A helical minibinder against a Savagea serpentis restriction endonuclease

A phenylalanine in a loop marks one side of the site considered here, on a restriction endonuclease from Savagea serpentis (the sequence may be a single domain of it). Beside it run two helices bearing both charged and nonpolar side chains. The binder has 90 residues and three helices.

Target sequence: MDMGMDQVDQMSGREFEEWVAQLYRKLGYTVQLTPQSNDFGADLIVKREGKMSAIQTKRYKNKVGVKAVQEIVAAKPHYKAHEAFVVTNNYFTAPAQKLAKANGVILIDRDGIMKMHRTIKK

Starting binder: SDDDEDVLELIELLFFKIDMAAEDEDDEVTKVKKIIALLKKFYKYAIKLAKKNGFSKETQKKISKRFKIAIELYREELAELEEEEEEEEQ

Predicted complex (target, then binder):
Amino acid sequence: MDMGMDQVDQMSGREFEEWVAQLYRKLGYTVQLTPQSNDFGADLIVKREGKMSAIQTKRYKNKVGVKAVQEIVAAKPHYKAHEAFVVTNNYFTAPAQKLAKANGVILIDRDGIMKMHRTIKK
Amino acid sequence: SDDDEDVLELIELLFFKIDMAAEDEDDEVTKVKKIIALLKKFYKYAIKLAKKNGFSKETQKKISKRFKIAIELYREELAELEEEEEEEEQ
Repeated sequence: MDMGMDQVDQMSGREFEEWVAQLYRKLGYTVQLTPQSNDFGADLIVKREGKMSAIQTKRYKNKVGVKAVQEIVAAKPHYKAHEAFVVTNNYFTAPAQKLAKANGVILIDRDGIMKMHRTIKK
Repeated sequence: SDDDEDVLELIELLFFKIDMAAEDEDDEVTKVKKIIALLKKFYKYAIKLAKKNGFSKETQKKISKRFKIAIELYREELAELEEEEEEEEQ
């Protein structure tokens, strides 16, 4: 494992945002970081093939809960995004997964982010 | 109706603000408990306002359902968080 999740787990929240932004750029997305005074719950806005997605990143030591999903649900109409994502170095609670499914929010947990990273190296 | 969509969107913004109000809490269990308490408080207020402003019974039921779903989700999350603490202590 070249860059292991141990390195990701030690990042600051801002470093993780930038690292996730780079993953999306390498996958062919145009990426914009939202302003630090963002009141609407998205850290990144990404675009590819005419589709715009709002992304919240969470670098947590614990599972990510309903709160994070609720925040990106509220952000989606503000940014007029076609899709909404929550991306984390960790895992989601079962209620967070239920809320995401009900609202069409895409969750990328620890396993998902490692898979994205491996896909880029191929 | 279009009015129902506007009301539900305002409720989503309220839920976002309730989440932000809990950001000052360091403990996740305490955060979730605070969110549940605020949801219950604003649920009562939202129903009173809907009745006062003449919203239909159908709209009132949609408001009630949205609050109840949110409260139940956070209650389930609280249970998951508390169960994890008990397992770590054993």

All structures here are predicted, and every binding outcome is computed from them rather than measured. At the start, the binder's first helix lies against target Phe40, Lys67, Gln70, Glu71 and Ala74, while its third reaches from Val66 to Pro95, Lys98 and Leu99. Each step mutates the best design so far and is compared with it.

The first step is Met20Gln, at a first-helix position with no steady target contact. If you make this mutation, predicted binding stays put. The glutamine only grazes target Asp39, which probably adds too little to matter, and Met20 remains.

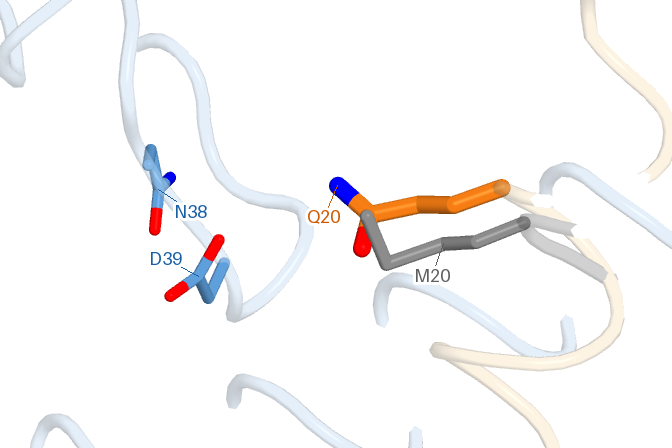
Met20Gln near target Asn38 and Asp39, with the old side chain gray, the new one orange and target residues blue. Only one of the repeated predictions is pictured each time, with dashes for its possible hydrogen bonds; the discussion ignores those that don't recur across predictions.

Tyr74Phe removes the hydroxyl from a third-helix ring that rests on target Val66 and Lys67. With this mutation, the modelled association seems to improve greatly, and Phe74 is carried forward. The ring keeps both neighbors and adds target Gln70, whose hydrogen bonding shifts from binder Glu12 and Arg66 to Asp19. A hydroxyl is costly to bury without a partner, so a wholly nonpolar ring probably suits this spot better.

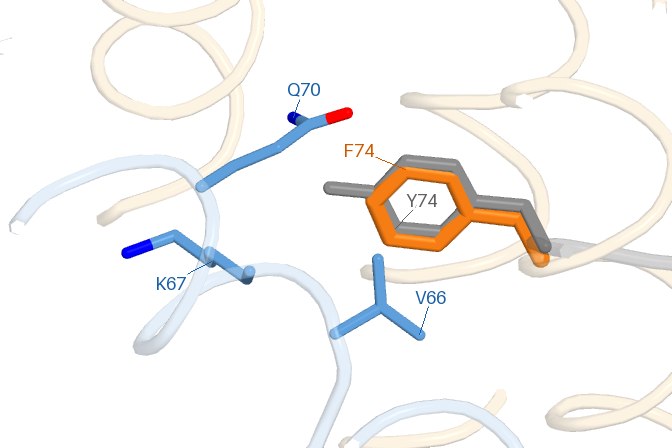
Tyr74Phe with target Val66, Lys67 and Gln70.

Glu12Ala, Ala22Ser, Lys62Leu and Glu80Gln come together. Binder Glu12 brushes target Val73 and Ala74, while Ala22 and Lys62 have no steady contact. Glu80 forms a salt bridge with target Lys63, lies against Thr93 and hydrogen-bonds to the Ala94 backbone. The set appears to boost predicted binding greatly, and all four are kept. Ala12 settles onto Val73 and Ala74, and binder Leu13 now meets target Phe40. Ser22 just reaches Lys67, Leu62 makes no steady contact, and Gln80 trades the glutamate's interactions for a light touch on Pro95. Removing a charge from beside a nonpolar patch is a plausible benefit of Ala12, but no mutation is isolated.

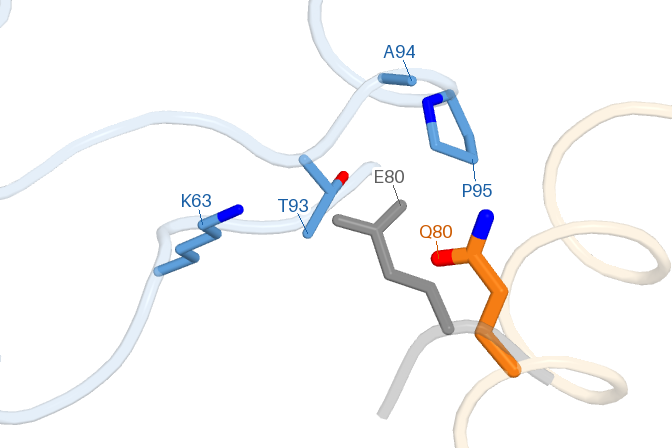
Glu80Gln with target Lys63, Thr93, Ala94 and Pro95.

Glu23Lys reverses a first-helix charge that pairs with target Lys67 and lies near the like charge of Glu71. If you make this mutation, predicted binding goes down sharply, so Glu23 stays. The model can no longer place the binder with confidence. Repulsion between the new lysine and Lys67 probably outweighs any attraction to Glu71.

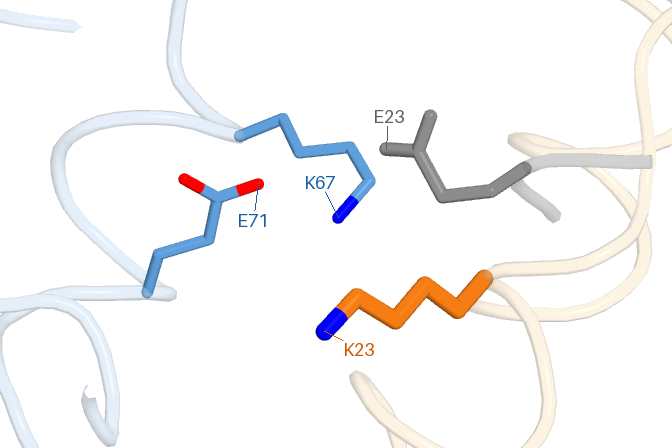
Glu23Lys with target Lys67 and Glu71.

The next step combines Ala12Pro, Leu73Phe and Glu77Lys. Binder Ala12 sits on target Val73 and Ala74, and Leu73 on Pro95, Lys98 and Leu99. Glu77 lies against Gly65, Val66 and Pro95, hydrogen-bonding to Thr93 and the Val66 backbone. With these mutations, the modelled association seems to deteriorate severely, and they are dropped. No reliable pose emerges. Any could be responsible: proline disrupts helices, phenylalanine may crowd the leucine's space, and lysine cannot accept hydrogen bonds as glutamate does.

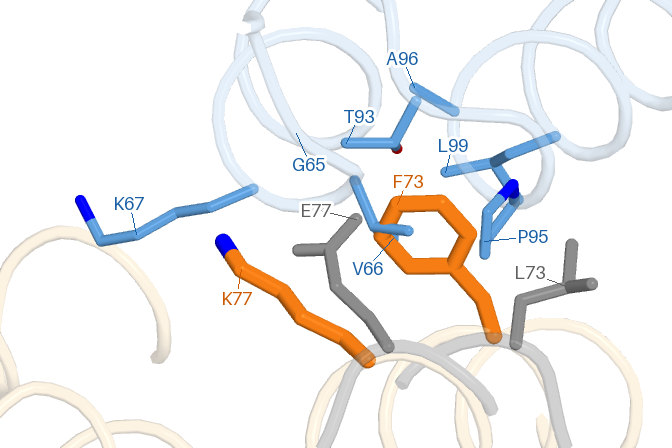
Leu73Phe and Glu77Lys, laid onto the earlier design's pose, with target Gly65, Val66, Lys67, Thr93, Pro95, Ala96 and Leu99.

Phe15Gln, Phe16Tyr, Glu23Arg and Phe74Leu alter the binder's contacts with target Gln70 (Phe15), Phe40 and Glu71 (Phe16), Lys67 (Glu23), and Val66, Lys67 and Gln70 (Phe74). Together they appear to compromise predicted binding severely and are discarded. The binder's placement becomes uncertain. Arginine repeats the charge reversal at position 23, making it a suspect, though the lost rings at 15 and 74 may also matter.

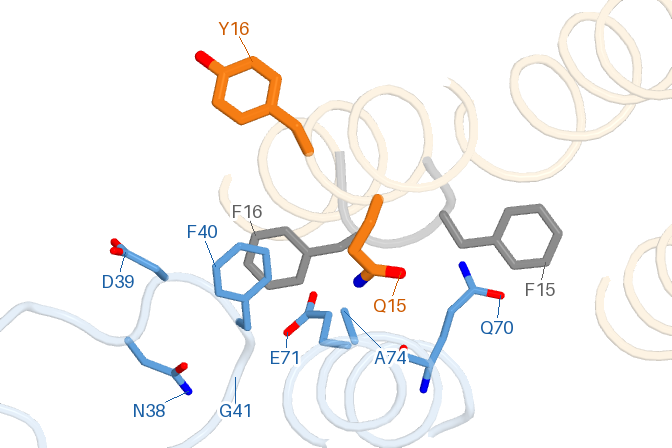
Phe15Gln and Phe16Tyr, laid onto the earlier design's pose, with target Phe40, Gln70, Glu71 and Ala74.

Phe15Leu, Asp19Val and Phe67Tyr follow. Binder Phe15 leans on target Gln70, and Phe67 has no steady contact. Asp19 lies against Lys67, Gln70 and Glu71, hydrogen-bonding to the glutamine but sharing the glutamate's charge. If you make these mutations, predicted binding stays about level, and the set is not adopted. Leu15 and Val19 touch the same neighbors as before, and Tyr67 stays off the interface. Valine gives up a hydrogen bond but removes a likely repulsion, and these effects may cancel.

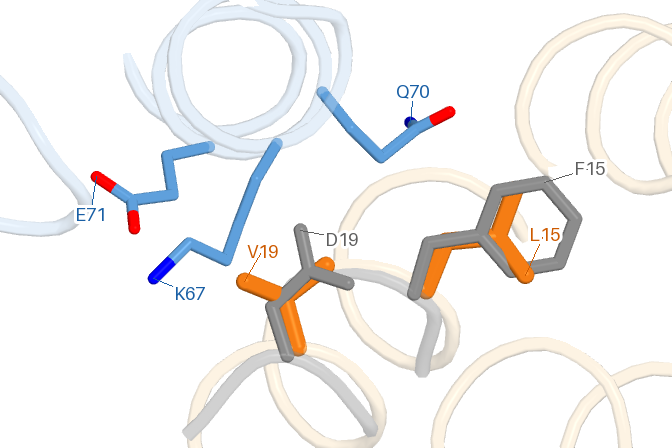
Asp19Val and Phe15Leu with target Lys67, Gln70 and Glu71.

Phe16Met, Asp19Tyr and Phe74Trp replace the binder's ring on target Phe40 and Glu71, its aspartate on Gln70, and its ring on Val66. With them, the modelled association seems to deteriorate greatly, and none is kept. There is no dependable pose to inspect. Positions 19 and 74 both face Lys67 and Gln70, so enlarging both may overfill that space.

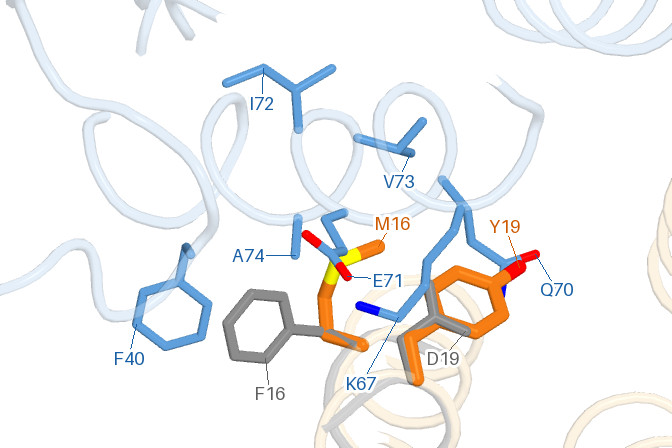
Phe16Met and Asp19Tyr, laid onto the earlier design's pose, with target Phe40, Lys67, Gln70, Glu71 and Ala74.

Ala12Asn, Leu13Met and Glu76Ser come next. Binder Ala12 contacts target Val73 and Ala74, Leu13 contacts Phe40, and Glu76 rests on Pro95 while pairing with Lys98. The combination appears to compromise predicted binding heavily and is rejected. The predicted arrangement is too uncertain to trust. A larger polar group on the Val73 patch and the removal of the Lys98 salt bridge are both possible causes.

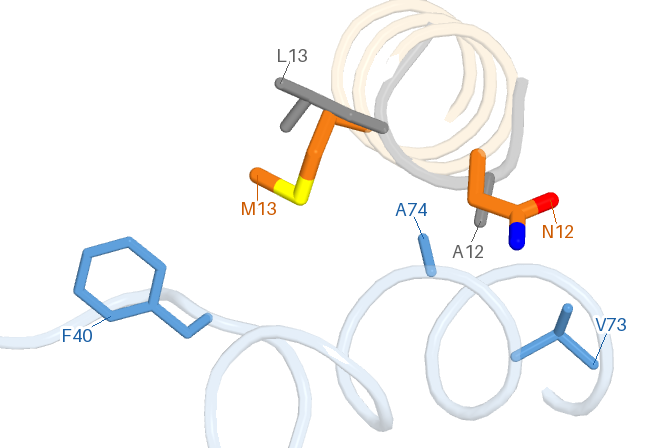
Ala12Asn and Leu13Met with target Phe40, Val73 and Ala74.

Phe16Tyr and Asp19Val return, now with Glu23Asp and Ile35Leu. Binder Phe16 touches target Phe40 and Glu71, while Asp19, Glu23 and the second helix's Ile35 all meet Lys67. If you make these four mutations, predicted binding hardly moves, and the best design so far stands. Tyr16 adds contact with Ala74 and Val19 keeps the aspartate's neighbors, but Asp23 and Leu35 lose touch with the target. The salt bridge from position 23 thus looks dispensable here, which suggests that the lysine's trouble was its positive charge.

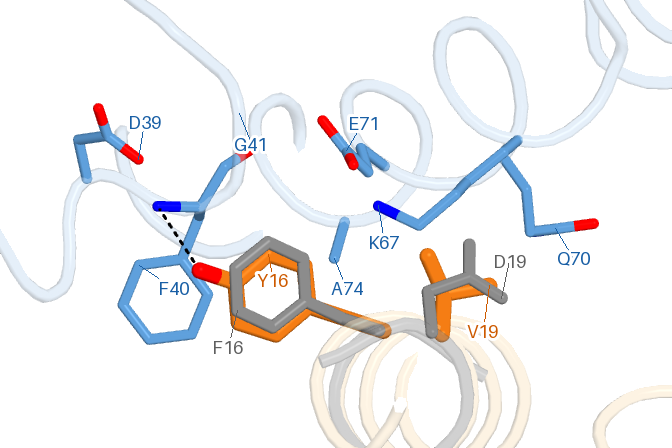
Phe16Tyr and Asp19Val with target Phe40, Lys67, Gln70, Glu71 and Ala74.

Phe16Tyr and Asp19Val are then applied to the same contacts alongside Glu9Ala, which shortens a first-helix side chain lying on target Pro77. With these three, the modelled association seems to improve, and all are carried forward. Each new residue keeps its predecessor's packing partners. Binder Glu28 gains a salt bridge to target Lys67, although binder Lys31 also comes near that lysine, and Arg66 hydrogen-bonds to the target's Ala102 backbone. Shedding charges beside Pro77 and Glu71 may help. The difference from the previous step could reflect Ala9, the retention of Glu23 and Ile35, or both.

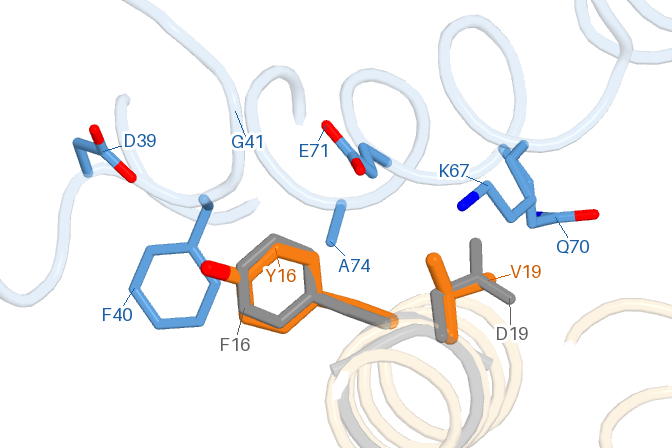
Phe16Tyr and Asp19Val, from the variant containing Glu9Ala, with target Phe40, Lys67, Gln70 and Glu71.

Tyr16Lys replaces the ring on target Phe40 and Glu71 with a flexible, charged chain. This appears to compromise predicted binding, so Tyr16 stays. The lysine touches Phe40 and Asp39 and hydrogen-bonds to the Asp39 backbone, but leaves Glu71. Binder Leu13, Met20 and Phe74 lose contact with Phe40, Glu71 and Gln70, respectively. A broad ring probably supports the surrounding packing in a way that the new hydrogen bond cannot.

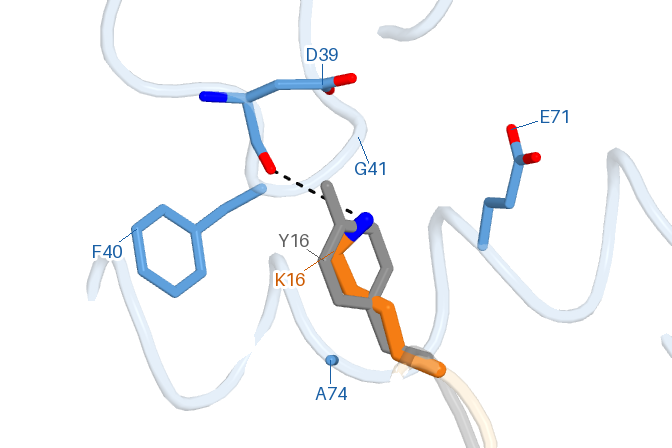
Tyr16Lys with target Asp39, Phe40, Gly41, Glu71 and Ala74.

Tyr16Leu, Arg66Lys, Leu73Gln and Glu77Ala alter the binder's ring on target Phe40, its hydrogen bond to Ala102, its packing on Pro95, Lys98 and Leu99, and its hydrogen bonds to Val66 and Thr93. If you make them all, predicted binding falls steeply, and the variant is set aside. The model finds no convincing placement. Both contacting helices probably lose support, but the blame cannot be divided.

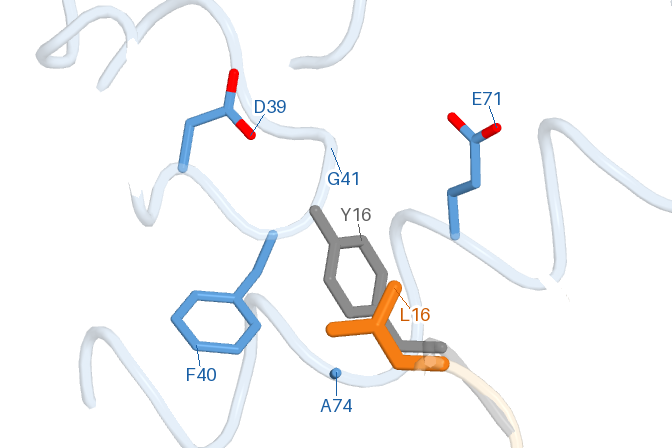
Tyr16Leu, laid onto the earlier design's pose, with target Asp39, Phe40, Gly41, Glu71 and Ala74.

Thr30Glu, Val32Thr and Ala46Thr change second-helix residues with no steady target contact. With them, the modelled association seems to hold, and they are not adopted. The new residues also stay clear of the target. Binder Glu28 loses its salt bridge to target Lys67, suggesting that this pairing contributes little.

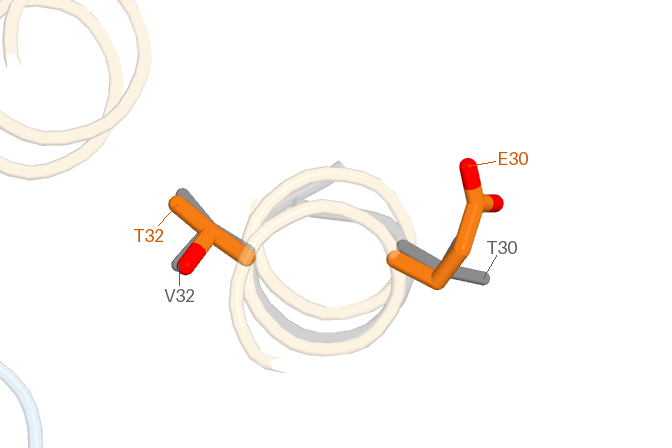
Thr30Glu and Val32Thr, with no target residue close enough to draw.

Phe55Tyr adds a hydroxyl to a binder loop residue outside the interface. It appears to be neutral for predicted binding, and Phe55 remains. The tyrosine makes no steady target contact either, which probably explains the result.

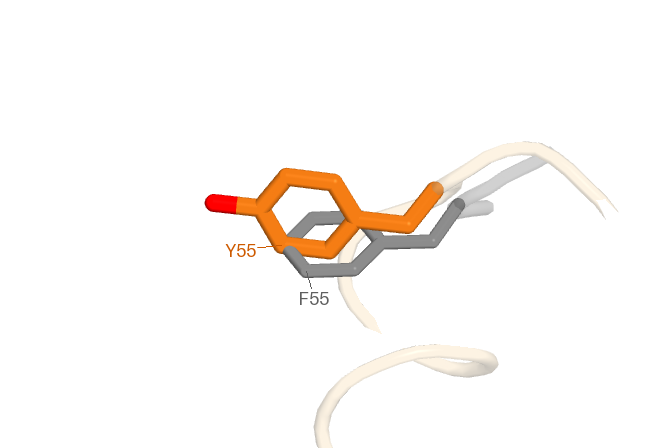
Phe55Tyr, with no target residue close enough to draw.

Ala12Ser, Ser22Thr, Lys31Ser and Ala70Ser each install a hydroxyl-bearing residue. Binder Ala12 sits on target Val73 and Ala74, Ser22 and Lys31 are near Lys67, and Ala70 skims Gln70. If you make these mutations, predicted binding stays much the same, so they are not kept. Ser12 preserves the packing, Thr22 has no steady contact, and Ser31 and Ser70 hydrogen-bond to Lys67 and Gln70, respectively. These gains may be offset by the loss of binder Glu23's salt bridge and Arg66's hydrogen bond.

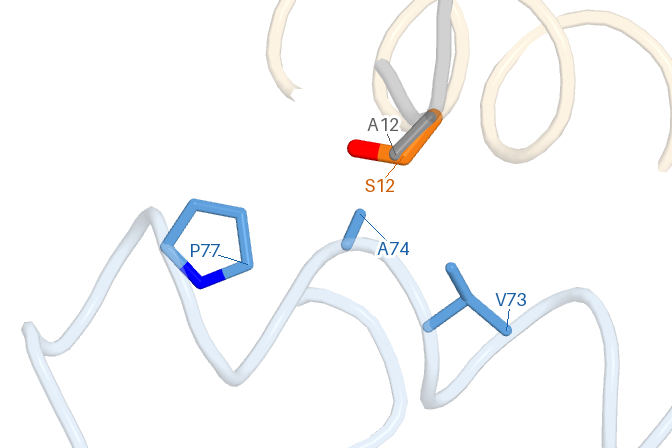
Ala12Ser with target Val73, Ala74 and Pro77.

The best design overall carries Glu9Ala, Glu12Ala, Phe16Tyr, Asp19Val, Ala22Ser, Lys62Leu, Tyr74Phe and Glu80Gln. Its interface is modelled with confidence, and its predicted binding is far better than that of the starting design.

Final binder: SDDDEDVLALIALLFYKIVMASEDEDDEVTKVKKIIALLKKFYKYAIKLAKKNGFSKETQKLISKRFKIAIELFREELAQLEEEEEEEEQ

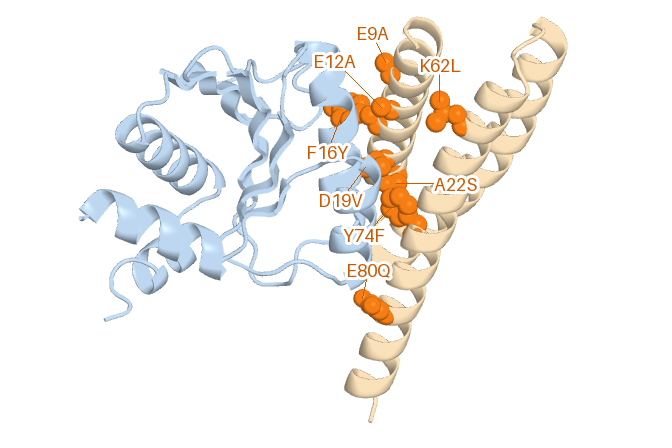
The final complex, with the target pale blue, the binder pale orange and side chains that differ from the start as orange spheres.

For this target, the predictions favor a largely nonpolar contact surface with polar groups at its margins. The clearest preferences are phenylalanine over tyrosine at binder position 74, against target Val66, Lys67 and Gln70, and an aromatic ring over lysine at 16, against Phe40 and Glu71. Evidence from combined mutations supports small residues at 9 and 12, facing Pro77, Val73 and Ala74, and a compact one such as valine at 19. Binder Leu73 on target Pro95 and Leu99, Glu76 beside Lys98, and Glu77 bonded to Val66 and Thr93 are worth preserving, though none is tested alone. The predictions argue against a positive charge at 23, next to target Lys67, and more tentatively against proline or asparagine at 12 and extra bulk at 19 and 74.